Q: What are the two sequences?

A: The target is a bacterial EfeO-type cupredoxin-like domain-containing protein: MRTVRLLCGLLAAAGLAGTAADADARGYLGARAEELPPLRIGIGEDGYGMEPKEYRLETGRGYVLTVRSTGLVECELVMREFLDNVWIRQLQAGEVEFRVPTVSAIGLDDEGEFSLTFVPIRPGRYEWACEGLEHQGLVGTFVVE

The starting binder is an antibody Fv, with heavy and light chains each numbered sequentially: VH: QVQLQESGPGLVAPSQSLSITCTVSGFSLTRYGVNWVRQPPGKGLEWLGMISRSGSTYYNSALKSRLSISKDNSKSQVFLKMNSLHTDDTARYYCARDYDWNADYWGQGTTLTVSS VL: DIVLTQSPASLSASVGETVTITCRASGNVGWMLAWYQQKQGKSPQLLVYYVNSLADGVPSRFSGSGSGTQYSLKINSLQPDDFGSYYCQHSKNHPYTFGGGTKLEIK

Q: Where is the site?

A: It covers target strand residues R40, I43, T66, R68 and S69, plus loop residues E35 to P38, G44, E45, T70 to L72, D110 and E111. All structures and effects described here come from computation, not measurement. Each mutant is compared with the reference, the best design so far, initially the starting Fv.

Q: What does heavy R53K do in CDR-H2?

A: The modelled interaction gets weaker. Arginine hydrogen-bonds to the backbone of target T70 and G71, packs against L72 and forms a salt bridge with D110. Lysine keeps the bridge and touches target E111 but loses the rest, suggesting that charge alone does not replace arginine's broad guanidinium group.

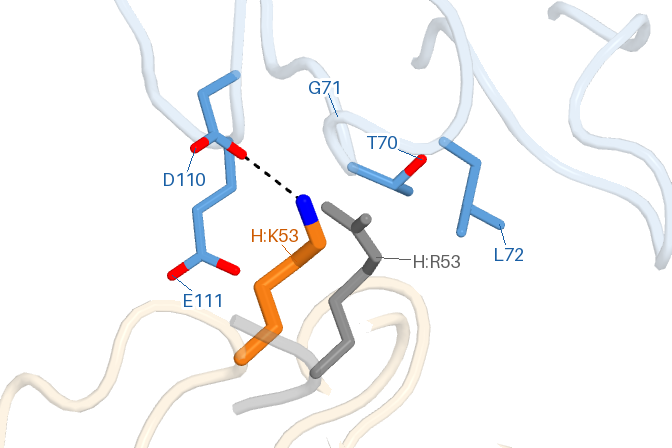
Heavy R53K near target T70, G71, L72, D110 and E111, with the old side chain gray, the new one orange and target residues blue. Each close-up shows one of several predicted models, with close polar atoms joined by dashes; the description keeps to bonds found in a majority of the models.

Q: And heavy W101K in CDR-H3?

A: It is a large predicted loss. Tryptophan lies against target R40, R68, S69 and T70. Lysine finds a salt bridge with target E113, but keeps only R68 of those partners and brings positive charge close to it. Lost packing and repulsion probably both contribute.

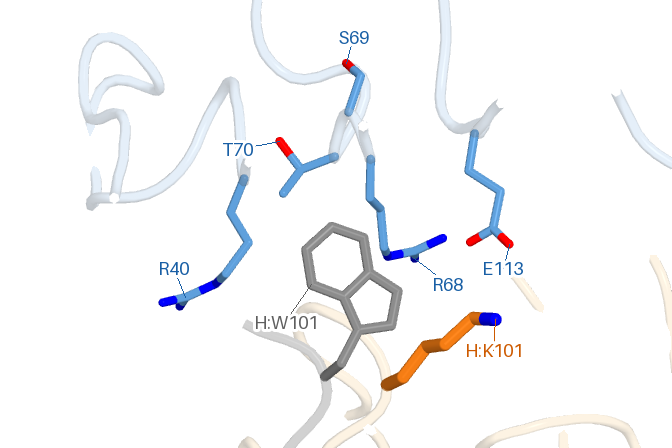
Heavy W101K with target R40, R68, S69, T70 and E113.

Q: How does light Y50E fare in CDR-L2?

A: It comes out far behind in the prediction. Tyrosine packs against target R40 and hydrogen-bonds to it. Glutamate could in principle pair with that arginine, but the mutant has no reliable pose, so its contacts cannot explain the result.

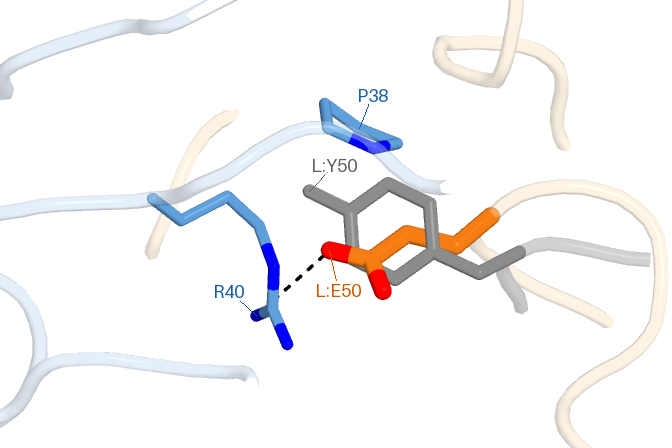
Light Y50E beside target P38 and R40.

Q: What about light K92R in CDR-L3?

A: Predicted binding is essentially unchanged, and the reference stays. Either residue forms a salt bridge with target E35 and uses its own backbone to hydrogen-bond to target R68, so the two appear interchangeable.

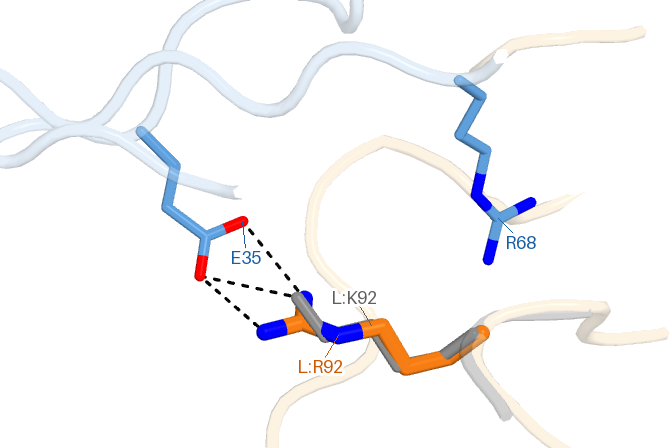
Light K92R with target E35 and R68.

Q: What happens with heavy Y99W in CDR-H3?

A: This mutant is a poorer predicted binder. Tyrosine hydrogen-bonds to the backbone of target G44, whereas tryptophan only grazes that residue. The bulkier ring may fit this loop less well.

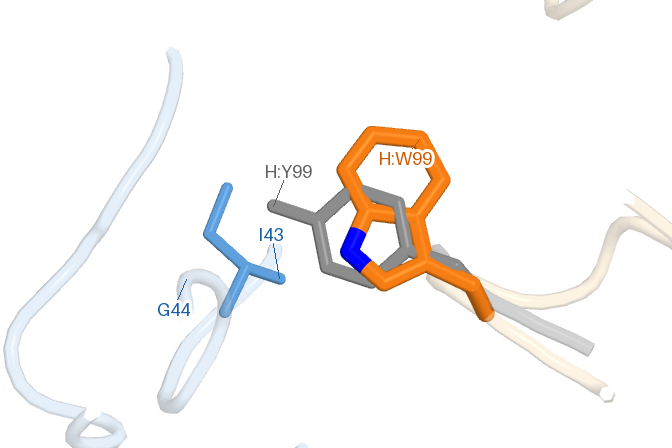
Heavy Y99W near target I43 and G44.

Q: And light N93T in CDR-L3?

A: It is predicted to be tolerated, without displacing the reference. Asparagine only brushes target R68 and threonine makes no consistent contact, so there seems little to lose.

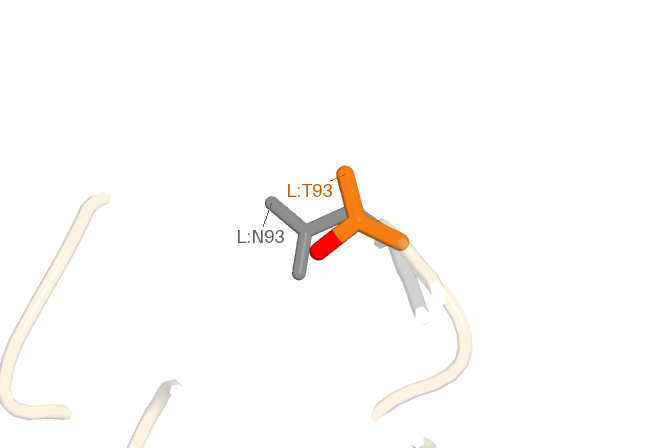
Light N93T, with no target residue close enough to show.

Q: What does light M32R/Y50H do?

A: The modelled interaction gets much weaker. In the reference, M32 in CDR-L1 rests against target R68, and Y50 against target R40. An added arginine might be repelled here, but no dependable pose emerges, and the two substitutions cannot be judged separately.

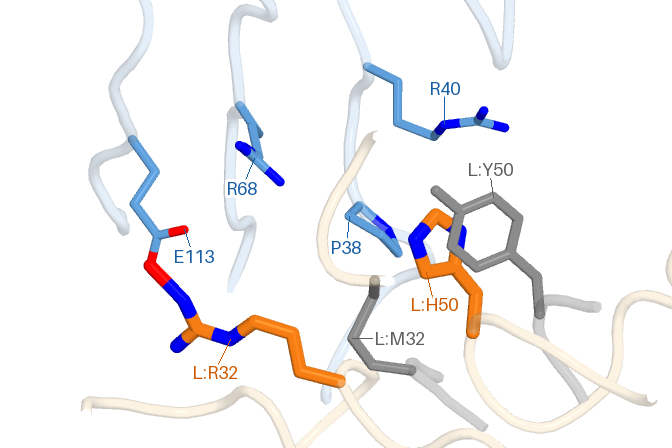
Light M32R/Y50H with target P38, R40, R68 and E113.

Q: How about heavy Y99M?

A: It is predicted to be severely damaging. Methionine packs against target G44 in place of tyrosine's hydrogen bond. Heavy Y32 and D100 gain contacts with that loop, but D100 loses its salt bridge to target R40, and light K92 loses its links to target E35 and R68. The cost may lie in this wider rearrangement.

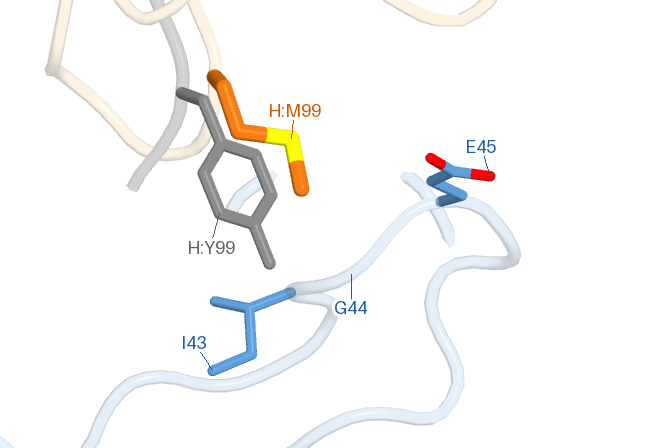
Heavy Y99M beside target I43, G44 and E45.

Q: What does heavy S52N do in CDR-H2?

A: It comes out level in the prediction, so the reference stands. Serine scarcely reaches target E111, while the longer asparagine hydrogen-bonds to it. That bond may do little more than replace bonds to water.

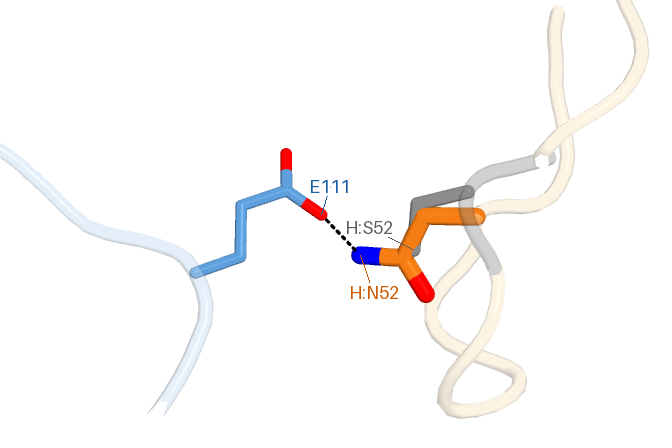
Heavy S52N with target E111.

Q: And light Y50F/S91G?

A: The result is a much poorer predicted binder. Phenylalanine lacks the hydroxyl that bonds to target R40, and glycine may loosen CDR-L3 where the S91 backbone bonds to target R68. With no trustworthy pose, neither explanation can be confirmed.

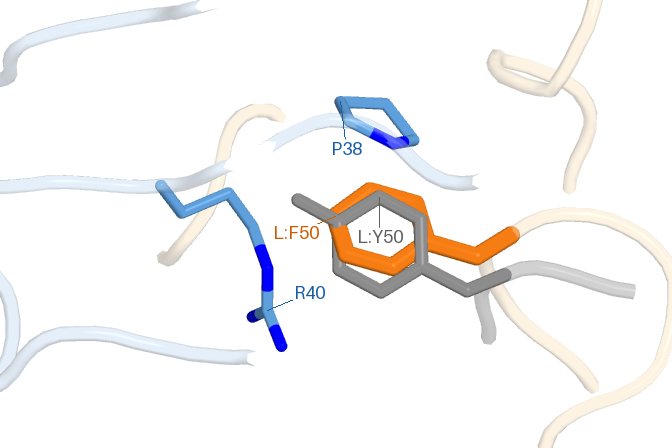
Light Y50F near target P38 and R40.

Q: What happens with heavy R31A/S52T?

A: This pair is a predicted gain and becomes the reference. In CDR-H1, alanine gives up arginine's hydrogen bond to the target E45 backbone and its packing on D46 and L72, retaining only faint contact. Heavy Y32 now bonds to that backbone and packs on E45, while heavy Y99 packs on target I43. Threonine both hydrogen-bonds to target E111 and packs against it, where serine hardly reached. Either substitution, or both, could be responsible.

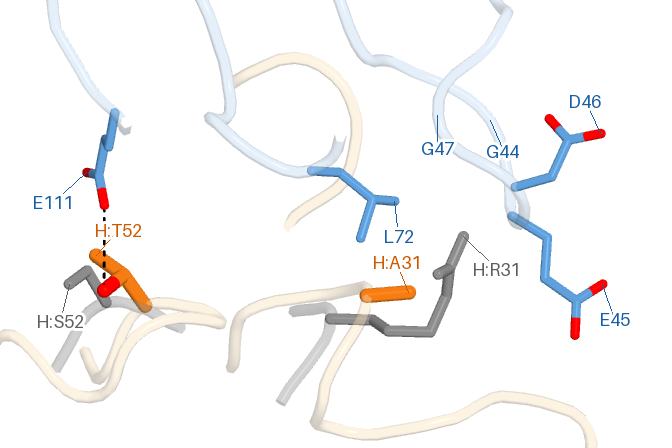
Heavy R31A/S52T with target G44, E45, D46, G47, L72 and E111.

Q: How does heavy R53L/Y99S compare?

A: Predicted binding holds about steady, and R31A/S52T remains the reference. Leucine keeps the packing on target L72 but loses the bond to the T70 backbone. Serine gives up tyrosine's packing on target I43 and G44, while heavy Y32 gains contact with G44, perhaps compensating. Neither original side chain appears indispensable in this combination.

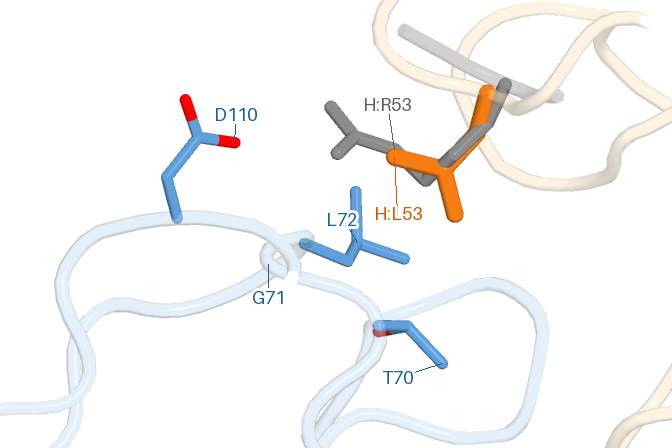
Heavy R53L near target T70, G71, L72 and D110.

Q: What about light M32F?

A: It comes out ahead in the prediction and is carried forward. Methionine packs only on target R68, but phenylalanine also reaches P38 and T66, its flat ring probably covering this surface more fully. Heavy D100 gains packing on target R40. Light Y50 gains packing on target P38 and loses its hydrogen bond to R40, so that bond looks dispensable here.

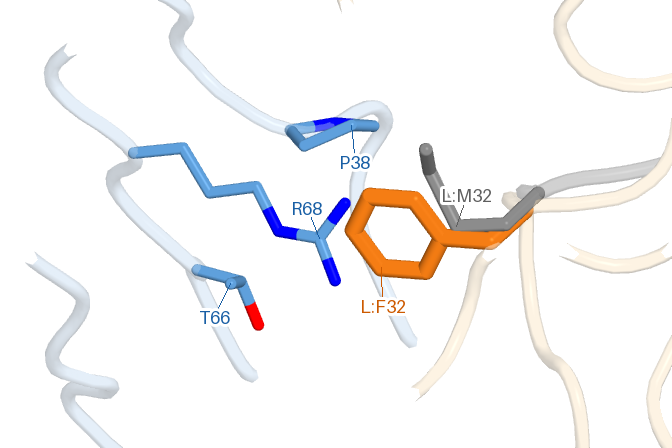
Light M32F with target P38, T66 and R68.

Q: And heavy R53K/Y99H?

A: The prediction shows a large loss. Lysine still packs on target T70 and L72, but trades the D110 salt bridge and T70 backbone bond for bonds to the backbone of G42 and G44. Histidine loses tyrosine's contact with target I43. Heavy D100 also lets go of target R40, and heavy Y32 loses its bond to E45. This suggests a shifted interface, with each substitution's share unknown.

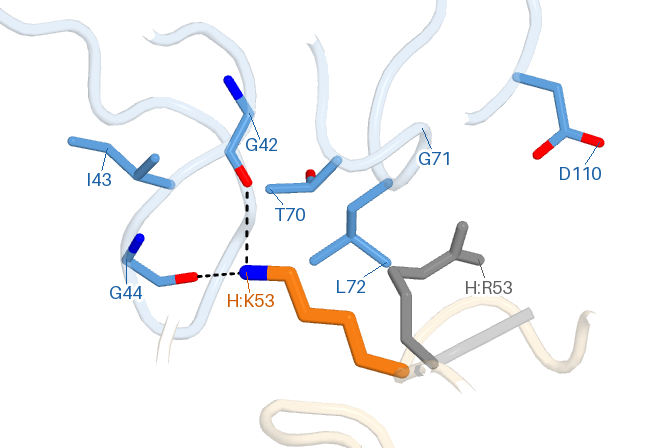
Heavy R53K with target G42, I43, G44, T70, G71, L72 and D110.

Q: What does light N28F/F32A do in CDR-L1?

A: The modelled interaction weakens sharply. At position 28, packing replaces a hydrogen bond to target E35. At 32, alanine loses target P38 and T66 and barely reaches R68. Several heavy-chain packing contacts also disappear. Removing the ring at 32 plausibly hurts, though this pair does not isolate it.

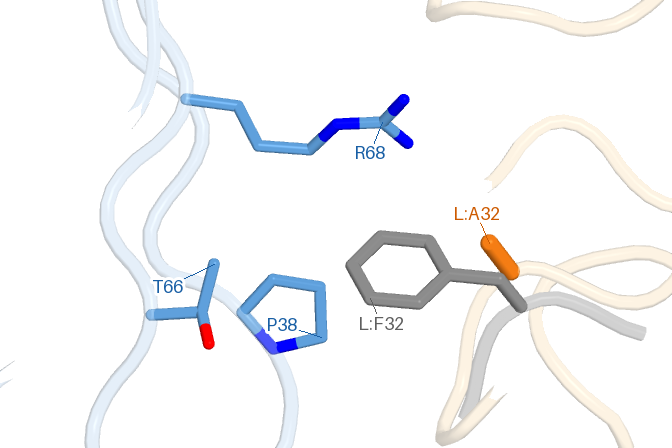
Light F32A beside target P38, T66 and R68.

Q: Which design is best overall?

A: The one carrying heavy R31A/S52T and light M32F is a far better predicted binder than the start, with a confidently modelled interface: VH: QVQLQESGPGLVAPSQSLSITCTVSGFSLTAYGVNWVRQPPGKGLEWLGMITRSGSTYYNSALKSRLSISKDNSKSQVFLKMNSLHTDDTARYYCARDYDWNADYWGQGTTLTVSS VL: DIVLTQSPASLSASVGETVTITCRASGNVGWFLAWYQQKQGKSPQLLVYYVNSLADGVPSRFSGSGSGTQYSLKINSLQPDDFGSYYCQHSKNHPYTFGGGTKLEIK

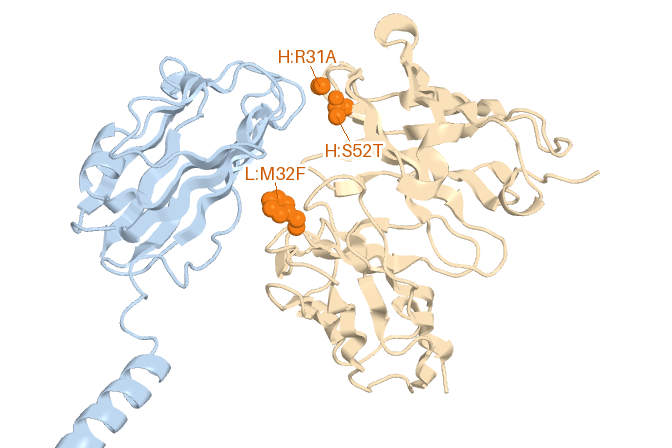
The final complex, with the target pale blue, the binder pale orange and side chains differing from the start as orange spheres.

Q: What does this target want from a binder?

A: The predictions favor aromatic side chains against target R40, R68 and their neighbors: heavy W101 across R40 and R68 to T70, light F32 over P38, T66 and R68, and light Y50 against P38 and R40. Light W31 covers target E35 to P38, and heavy D100 pairs with R40, though neither is tested by substitution.

Around the target's acidic loops, they favor heavy A31 and T52 together, with heavy Y32 meeting E45 and T52 meeting E111. Heavy R53 and Y99 suit target D110 and I43 respectively, although leucine and serine are tolerated as a pair. Light 92 accepts lysine or arginine, and light 93 asparagine or threonine.

The predictions argue against lysine at heavy 53 or 101, tryptophan or methionine at heavy 99, and glutamate at light 50. Light M32R/Y50H, Y50F/S91G and N28F/F32A, like heavy R53K/Y99H, are disfavored as pairs. Overall, they favor broad packing that preserves neighboring contacts over simply adding a charge or a hydrogen bond.